Mutations in a nanobody designed against a bacterial DUF1905 domain

A phenylalanine carried on a loop is the most distinctive residue of this site on the DUF1905 domain-containing protein, where it lies near two tryptophans. All structures and effects on binding reported here came from computational prediction, not from experiments.

Target sequence: MFEADLVRWPGESAWVFAPVPAEHAPERAGAFGRVPVTATVDGTRWATSVWRDKEAGWLLAVPKRIRAGKDHGDVVRVEVEVDPSRLGT

Starting nanobody: QVQLVESGGGLVQPGRSLRLSCAASGYSVSNYAMAWYRQAPGKQRELVASILDEELIYYADSVKGRFTISRDNGKNTVYLQMNSLKPEDTAVYYCNVMFRDYWGQGTQVTVSS

Folding the sequences together gives this model.
């Protein structure tokens, strides 16, 4: 479990991400830097992925329904667990 | 190597429709955060639409209501359906894998009488 400051993707995208510290991130990236995970944000659990950005490191996209009105600059509590059943092709 | 191939561009009259395709080789598009960009001559490249693996979808205001991004995992392809085309939509359209510097070569869309 860790806390993350939510970050809106730069430019015109409407997506909001939680940065994932290296100690809570996957050891290896999958295709296109994606790893399937089960995420928990503020107690809400769902299946998703983390994405590795060359500059920002690992990022978890947090859908609007999950972040419950939180946005850029707000703090969320995060758990990330690699989903081995969805690894591979 | 990973390759992205755009297709479906062309010359059309205003008010018509086109569907652009972005086919990926080697990997499933369901693993992609994908975007379409366009660049008109003398202008900066602009984001048109993007789609993430949870159907998080963004459209630029200039295309909202007219363009639809989608993907077909069975065909390993991302689409941009462009309806009610205007001369202002004339540009080279590029497919991009977000979080990676993978870009297609682009496909030309020209909307002209």
């Amino acid at each position: 479990m860790f806390e993350a400051d939510l970050v809106r993707w730069p430019g015109e995208s409407a997506w909001v991400f939680a940065p994932v510290p290296a100690e809570h991130a996957p050891e290896r990236a999958g295709a296109f830097g994606r790893v399937p995970v089960t995420a928990t944000v503020d107690g809400t659990r769902w299946a998703t992925s983390v994405w590795r950005d060359k500059e920002a490191g690992w990022l978890l996209a947090v859908p609007k329904r999950i972040r419950a009105g939180k946005d850029h600059g707000d703090v969320v509590r995060v758990e990330v667990e690699v989903d081995p059943s969805r690894l591979g092709t | 190597q990973v390759q992205l191939v755009e297709s479906g561009g062309g010359l059309v009259q205003p008010g018509r429709s086109l569907r652009l395709s972005c086919a990926a080789s080697g990997y499933s598009v369901s693993n992609y955060a994908m975007a379409w960009y366009r660049q008109a001559p003398g202008k900066q490249r602009e984001l048109v639409a993007s789609i993430l693996d949870e159907e998080l979808i963004y459209y630029a205001d200039s295309v909202k209501g007219r363009f639809t991004i989608s993907r077909d995992n069975g065909k390993n392809t991302v689409y941009l359906q462009m309806n009610s085309l205007k001369p202002e939509d004339t540009a080279v359209y590029y497919c991009n894998v977000m979080f990676r510097d993978y870009w297609g070569q682009g496909t030309q869309v020209t909307v002209s009488s």

Residues are numbered sequentially along each chain, without an antibody numbering scheme. Each mutant was made from, and compared with, the baseline, meaning the best design up to that point.

Mutant 1 combined A33L in CDR1, where alanine touched target W51, with Y58F in CDR2, where tyrosine lay against target S13 and A14. It was predicted to bind worse, and no reliable pose emerged. Leucine may have crowded the tryptophan, or the tyrosine hydroxyl may have mattered; the two effects could not be separated.

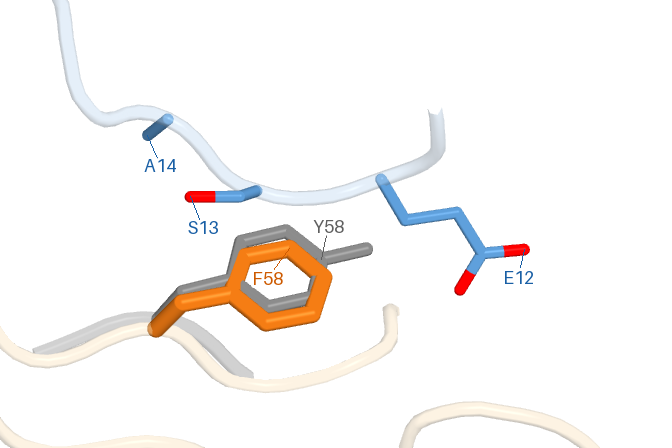
Y58F overlaid near target E12, S13 and A14, with the old side chain gray, the new one orange and target residues blue. These views use one predicted model apiece and draw its polar contacts as dashes; some don't hold up in repeat predictions, and the text doesn't count them.

Mutant 2 carried N31I in CDR1 and L56F in CDR2. The asparagine had hydrogen-bonded to target R34, and the leucine had touched target W15 and P63. Predicted binding was far better, and this became the baseline. I31 packed against target F32, while F56 added target A61 and V62 to the leucine's contacts. Binder Y32 moved from target F32 to R34 and W51. Both mutations plausibly enlarged the nonpolar interface, though neither could take sole credit.

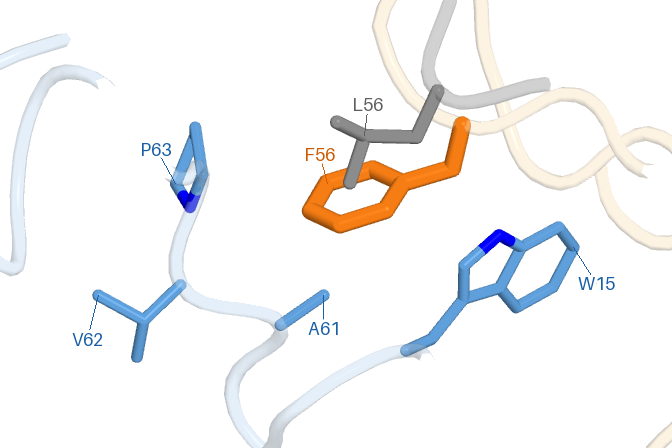
L56F beside target W15, A61, V62 and P63.

Mutant 3, F99W, enlarged a CDR3 residue seated among target W9, F17, W51 and D53. The mutant was predicted to bind worse. Tryptophan kept the aromatic partners but lost D53, and binder R100 left target F32. The larger ring probably fitted poorly and displaced the loop.

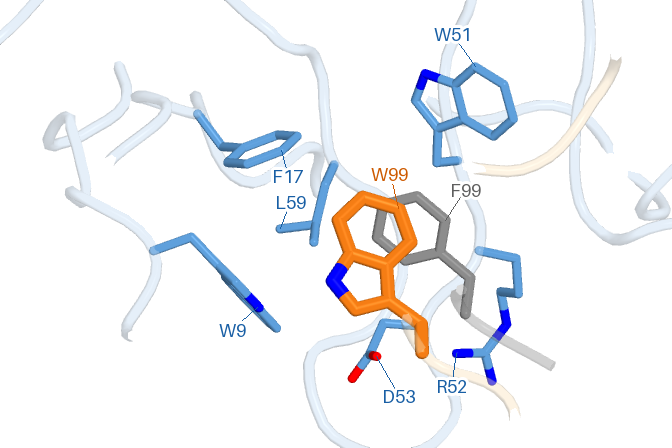
F99W among target W9, F17, W51, R52, D53 and L59.

Mutant 4 made two CDR2 mutations, L52M and Y58I. L52 had packed against target W15, F17 and W51, while Y58 had hydrogen-bonded to target E12 and touched S13 and W15. Far worse binding was predicted, with no dependable placement on the target. Isoleucine lacks the ring and hydroxyl, and methionine is more flexible than leucine, so either could have been responsible.

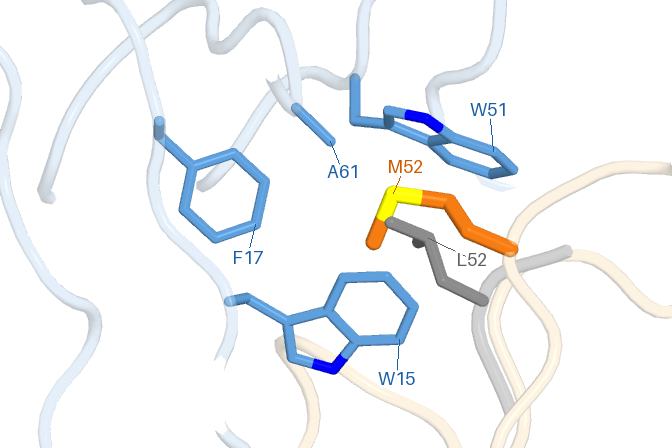
L52M near target W15, F17, W51 and A61.

Mutant 5, F56L, reversed one CDR2 mutation, removing the ring that covered target W15, A61, V62 and P63. It was predicted to bind far worse. Leucine failed to reach V62, and binder Y58 lost its hydrogen bond to target E12. The phenyl ring therefore seemed important in itself, probably because it filled this nonpolar patch more completely.

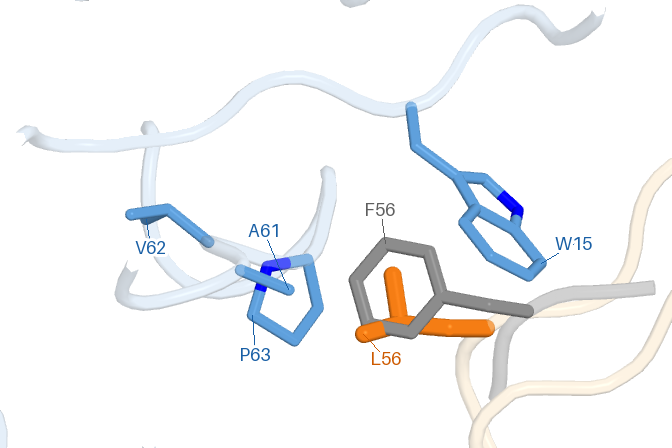
F56L against target W15, A61, V62 and P63.

Mutant 6, D53P, replaced a CDR2 aspartate that only grazed target T48. The prediction was for far worse binding, and the pose was uncertain. So slight a contact did not explain the loss; proline may instead have distorted the loop carrying binder L52 and F56.

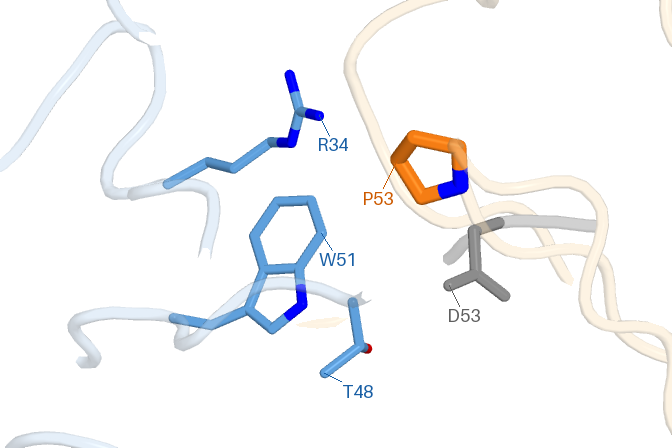
D53P near target R34, T48 and W51.

Mutant 7, R100Q, changed a CDR3 arginine resting on target F32. It was predicted to bind better and was carried forward. Glutamine kept that contact and hydrogen-bonded to the backbone of target R52, while binder F99 reached target L59 and binder Y102 reached target F32. Removing a long, positively charged side chain near a target arginine may have let the loop settle.

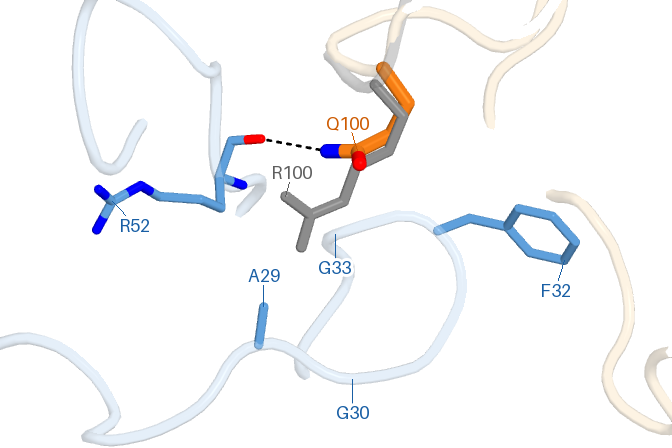
R100Q with target F32, G33 and R52.

Mutant 8, Q100M, replaced that glutamine, with its contact to target F32 and hydrogen bond to the R52 backbone. Predicted binding was essentially unchanged, so the baseline kept glutamine. Methionine packed against target F32 and G33 without the hydrogen bond. Apparently either neutral side chain could serve here.

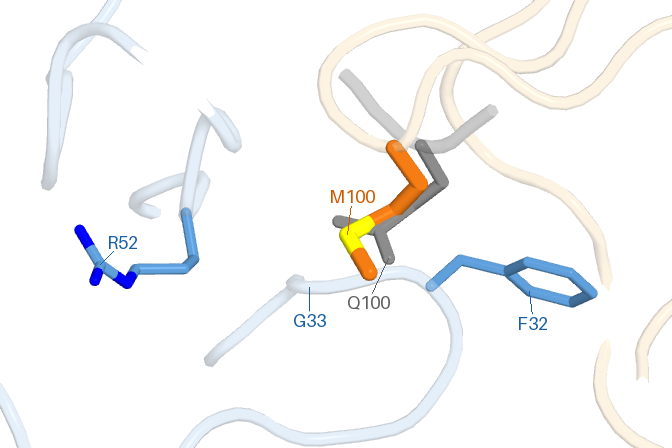
Q100M with target F32, G33 and R52.

Mutant 9 repeated F56L with Q100 in place, again taking the ring off target W15, A61, V62 and P63. This too was predicted to bind far worse. Leucine held only W15 and P63, suggesting that the improved CDR3 could not make up for thinner packing by CDR2.

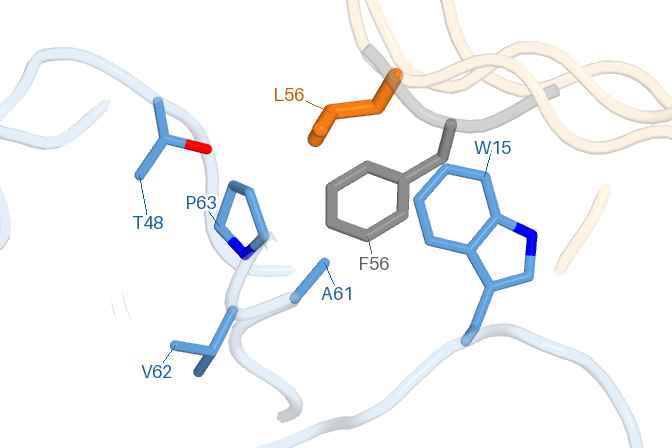
F56L near target W15, T48, A61, V62 and P63.

Mutant 10, Y27F, removed the hydroxyl from a CDR1 tyrosine lying against target A31 and F32. Binding was predicted to be far worse, and no trustworthy pose was found. The contacts offered no clear explanation, although the hydroxyl might have helped hold CDR1 in shape.

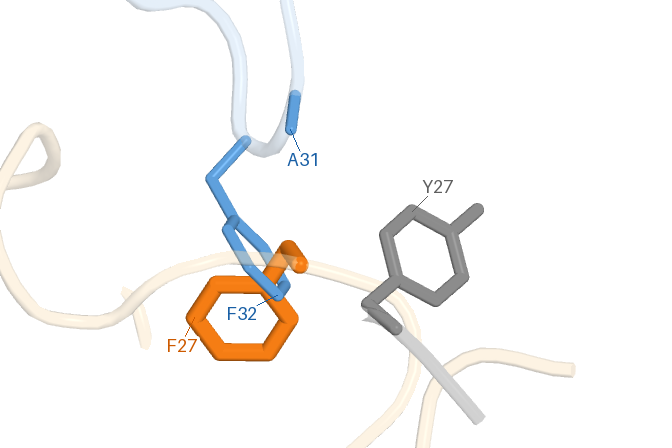
Y27F overlaid beside target A31 and F32.

Mutant 11, A33S, added a hydroxyl to the CDR1 alanine facing target W51. It was predicted to bind about as well as the baseline and was not kept. Serine made the same contact, presumably being small enough to fit the same space.

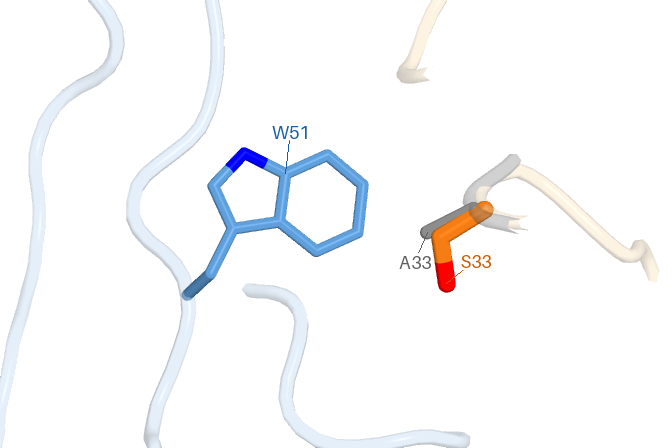
A33S facing target W51.

Mutant 12 paired F56L with Q100E. F56 had covered target W15, A61, V62 and P63, and Q100 had engaged target F32 and the R52 backbone. The pair was predicted to bind far worse. Leucine lost V62, and glutamate kept F32 but not the hydrogen bond. Since F56L alone had been similarly costly, the effect of the negative charge remained unknown.

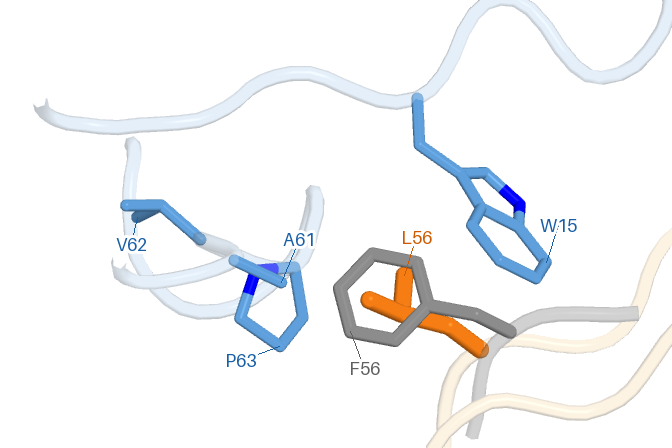
F56L with target W15, A61, V62 and P63.

Mutant 13, V97G, removed a side chain at the base of CDR3 that touched target F32. It was predicted to bind far better and became the baseline. Glycine made no lasting contact, but binder M34 now met target F32, and binder Y102 packed against target A31 and hydrogen-bonded to its backbone. Valine had probably been an obstacle, whose removal let the target's ring sit deeper in the nanobody.

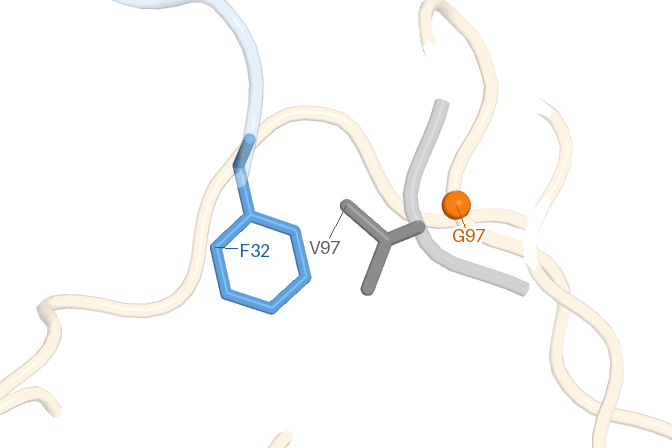
V97G next to target F32.

Mutant 14 combined I51Y in CDR2 with D101R in CDR3, at residues that just brushed target W15 and K54, respectively. Predicted binding was far worse, with no convincing pose. Tyrosine may have disturbed the nanobody's own packing, or arginine may have been repelled by the target lysine.

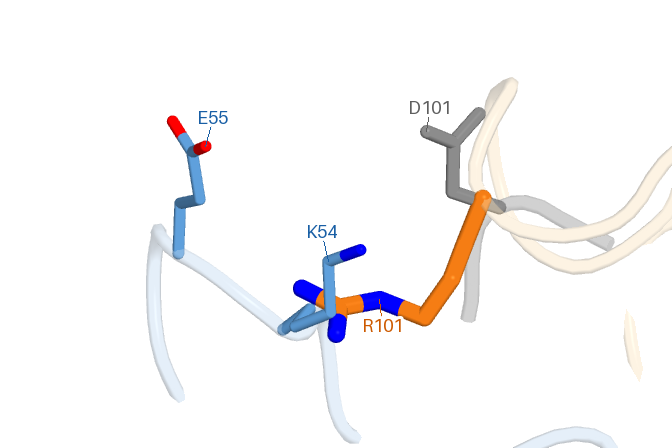
D101R overlaid near target K54 and E55.

Mutant 15 carried Y32F and F99L. Y32, in CDR1, had touched target W51 and hydrogen-bonded to R34 and the T89 backbone; F99 had sat among target W9, F17, W51 and D53, with a backbone hydrogen bond to K54. The mutant was predicted to bind far worse. L99 retained only target W9, and the new phenylalanine lay against target F17, F32, W51 and D53. Losing both a polar anchor and a pocket-filling ring apparently rearranged the interface.

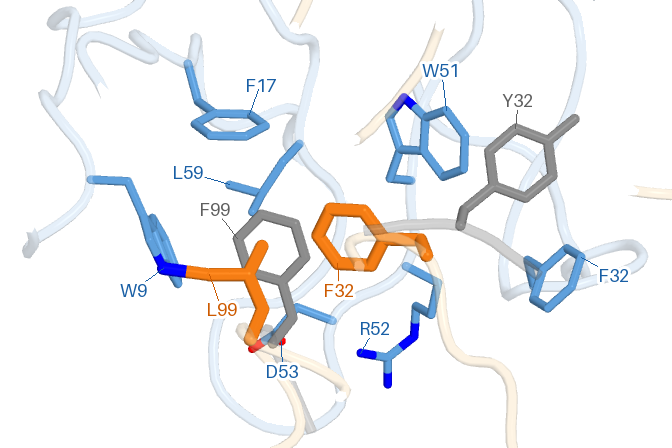
Y32F and F99L overlaid among target W9, F17, F32, W51, D53 and L59.

Mutant 16 introduced Y32L and L52V. The tyrosine had engaged target R34, W51 and T89, and the leucine target W15, F17 and W51. Worse binding was predicted. L32 scarcely reached W51 and made neither hydrogen bond, while V52 lost F17. Both replacements were smaller and probably left gaps, though their separate costs were unresolved.

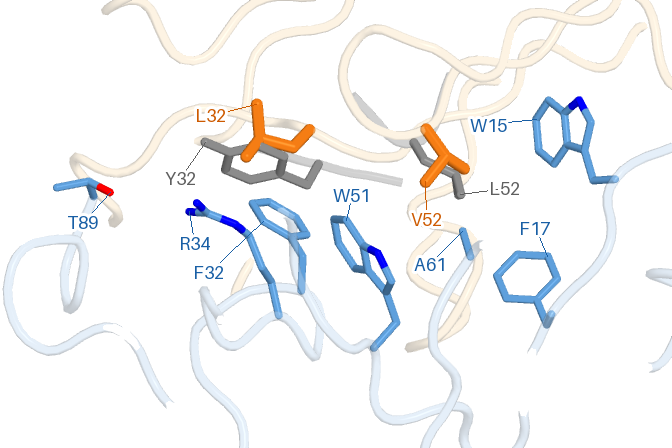
Y32L and L52V near target W15, F17, R34, W51 and T89.

Mutant 17 tested F56L with G97 present, where the ring still spanned target W15, A61, V62 and P63. It was predicted to bind worse. Leucine touched only W15, and binder Y58 lost its hydrogen bond to target E12, again suggesting that leucine was too small for this patch.

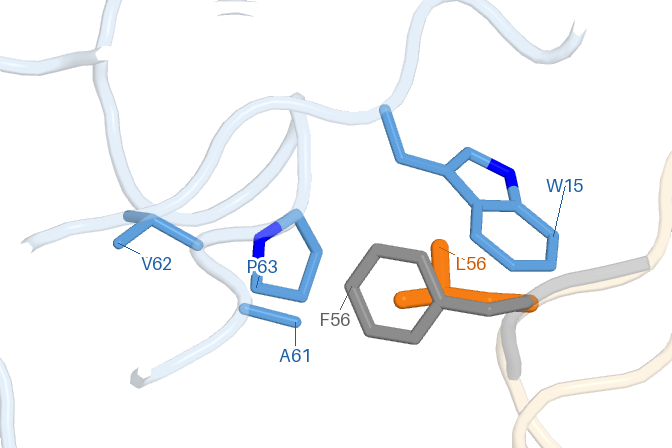
F56L beside target W15, A61, V62 and P63.

The best design was mutant 13, carrying N31I, L56F, V97G and R100Q. It had a confidently modelled interface and was predicted to bind far better than the starting nanobody.

Final sequence: QVQLVESGGGLVQPGRSLRLSCAASGYSVSIYAMAWYRQAPGKQRELVASILDEEFIYYADSVKGRFTISRDNGKNTVYLQMNSLKPEDTAVYYCNGMFQDYWGQGTQVTVSS

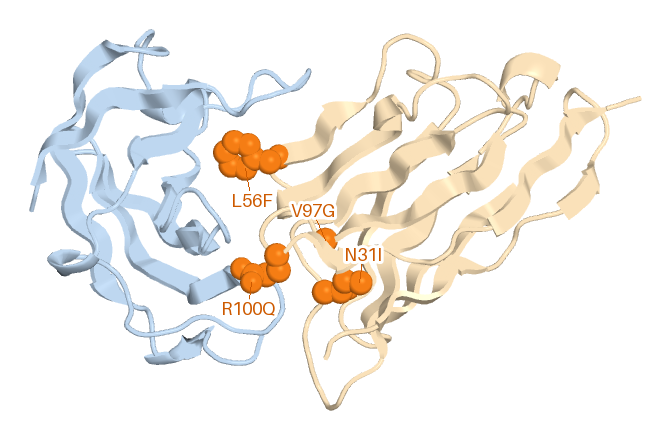
The final complex, with the target pale blue, the binder pale orange and side chains that differ from the start as orange spheres.

The predictions favored a binder that made room for target F32, with glycine at 97 opening a pocket lined by binder V2, L4, A24, V29, I31, M34 and Y102. Beside it, neutral glutamine or methionine at 100 was preferred to arginine. Phenylalanine was favored over leucine at 56, across target W15, A61, V62 and P63, and over tryptophan at 99, among target W9, F17 and W51. Position 33, facing target W51, accepted small alanine or serine. Binder L52 supplied further nonpolar packing, and Y32 and Y58 added hydrogen bonds to target R34, T89 and E12, although these three were only ever changed in double mutants. The predictions argued against proline at 53, removing the hydroxyl of Y27, and combining I51Y with D101R.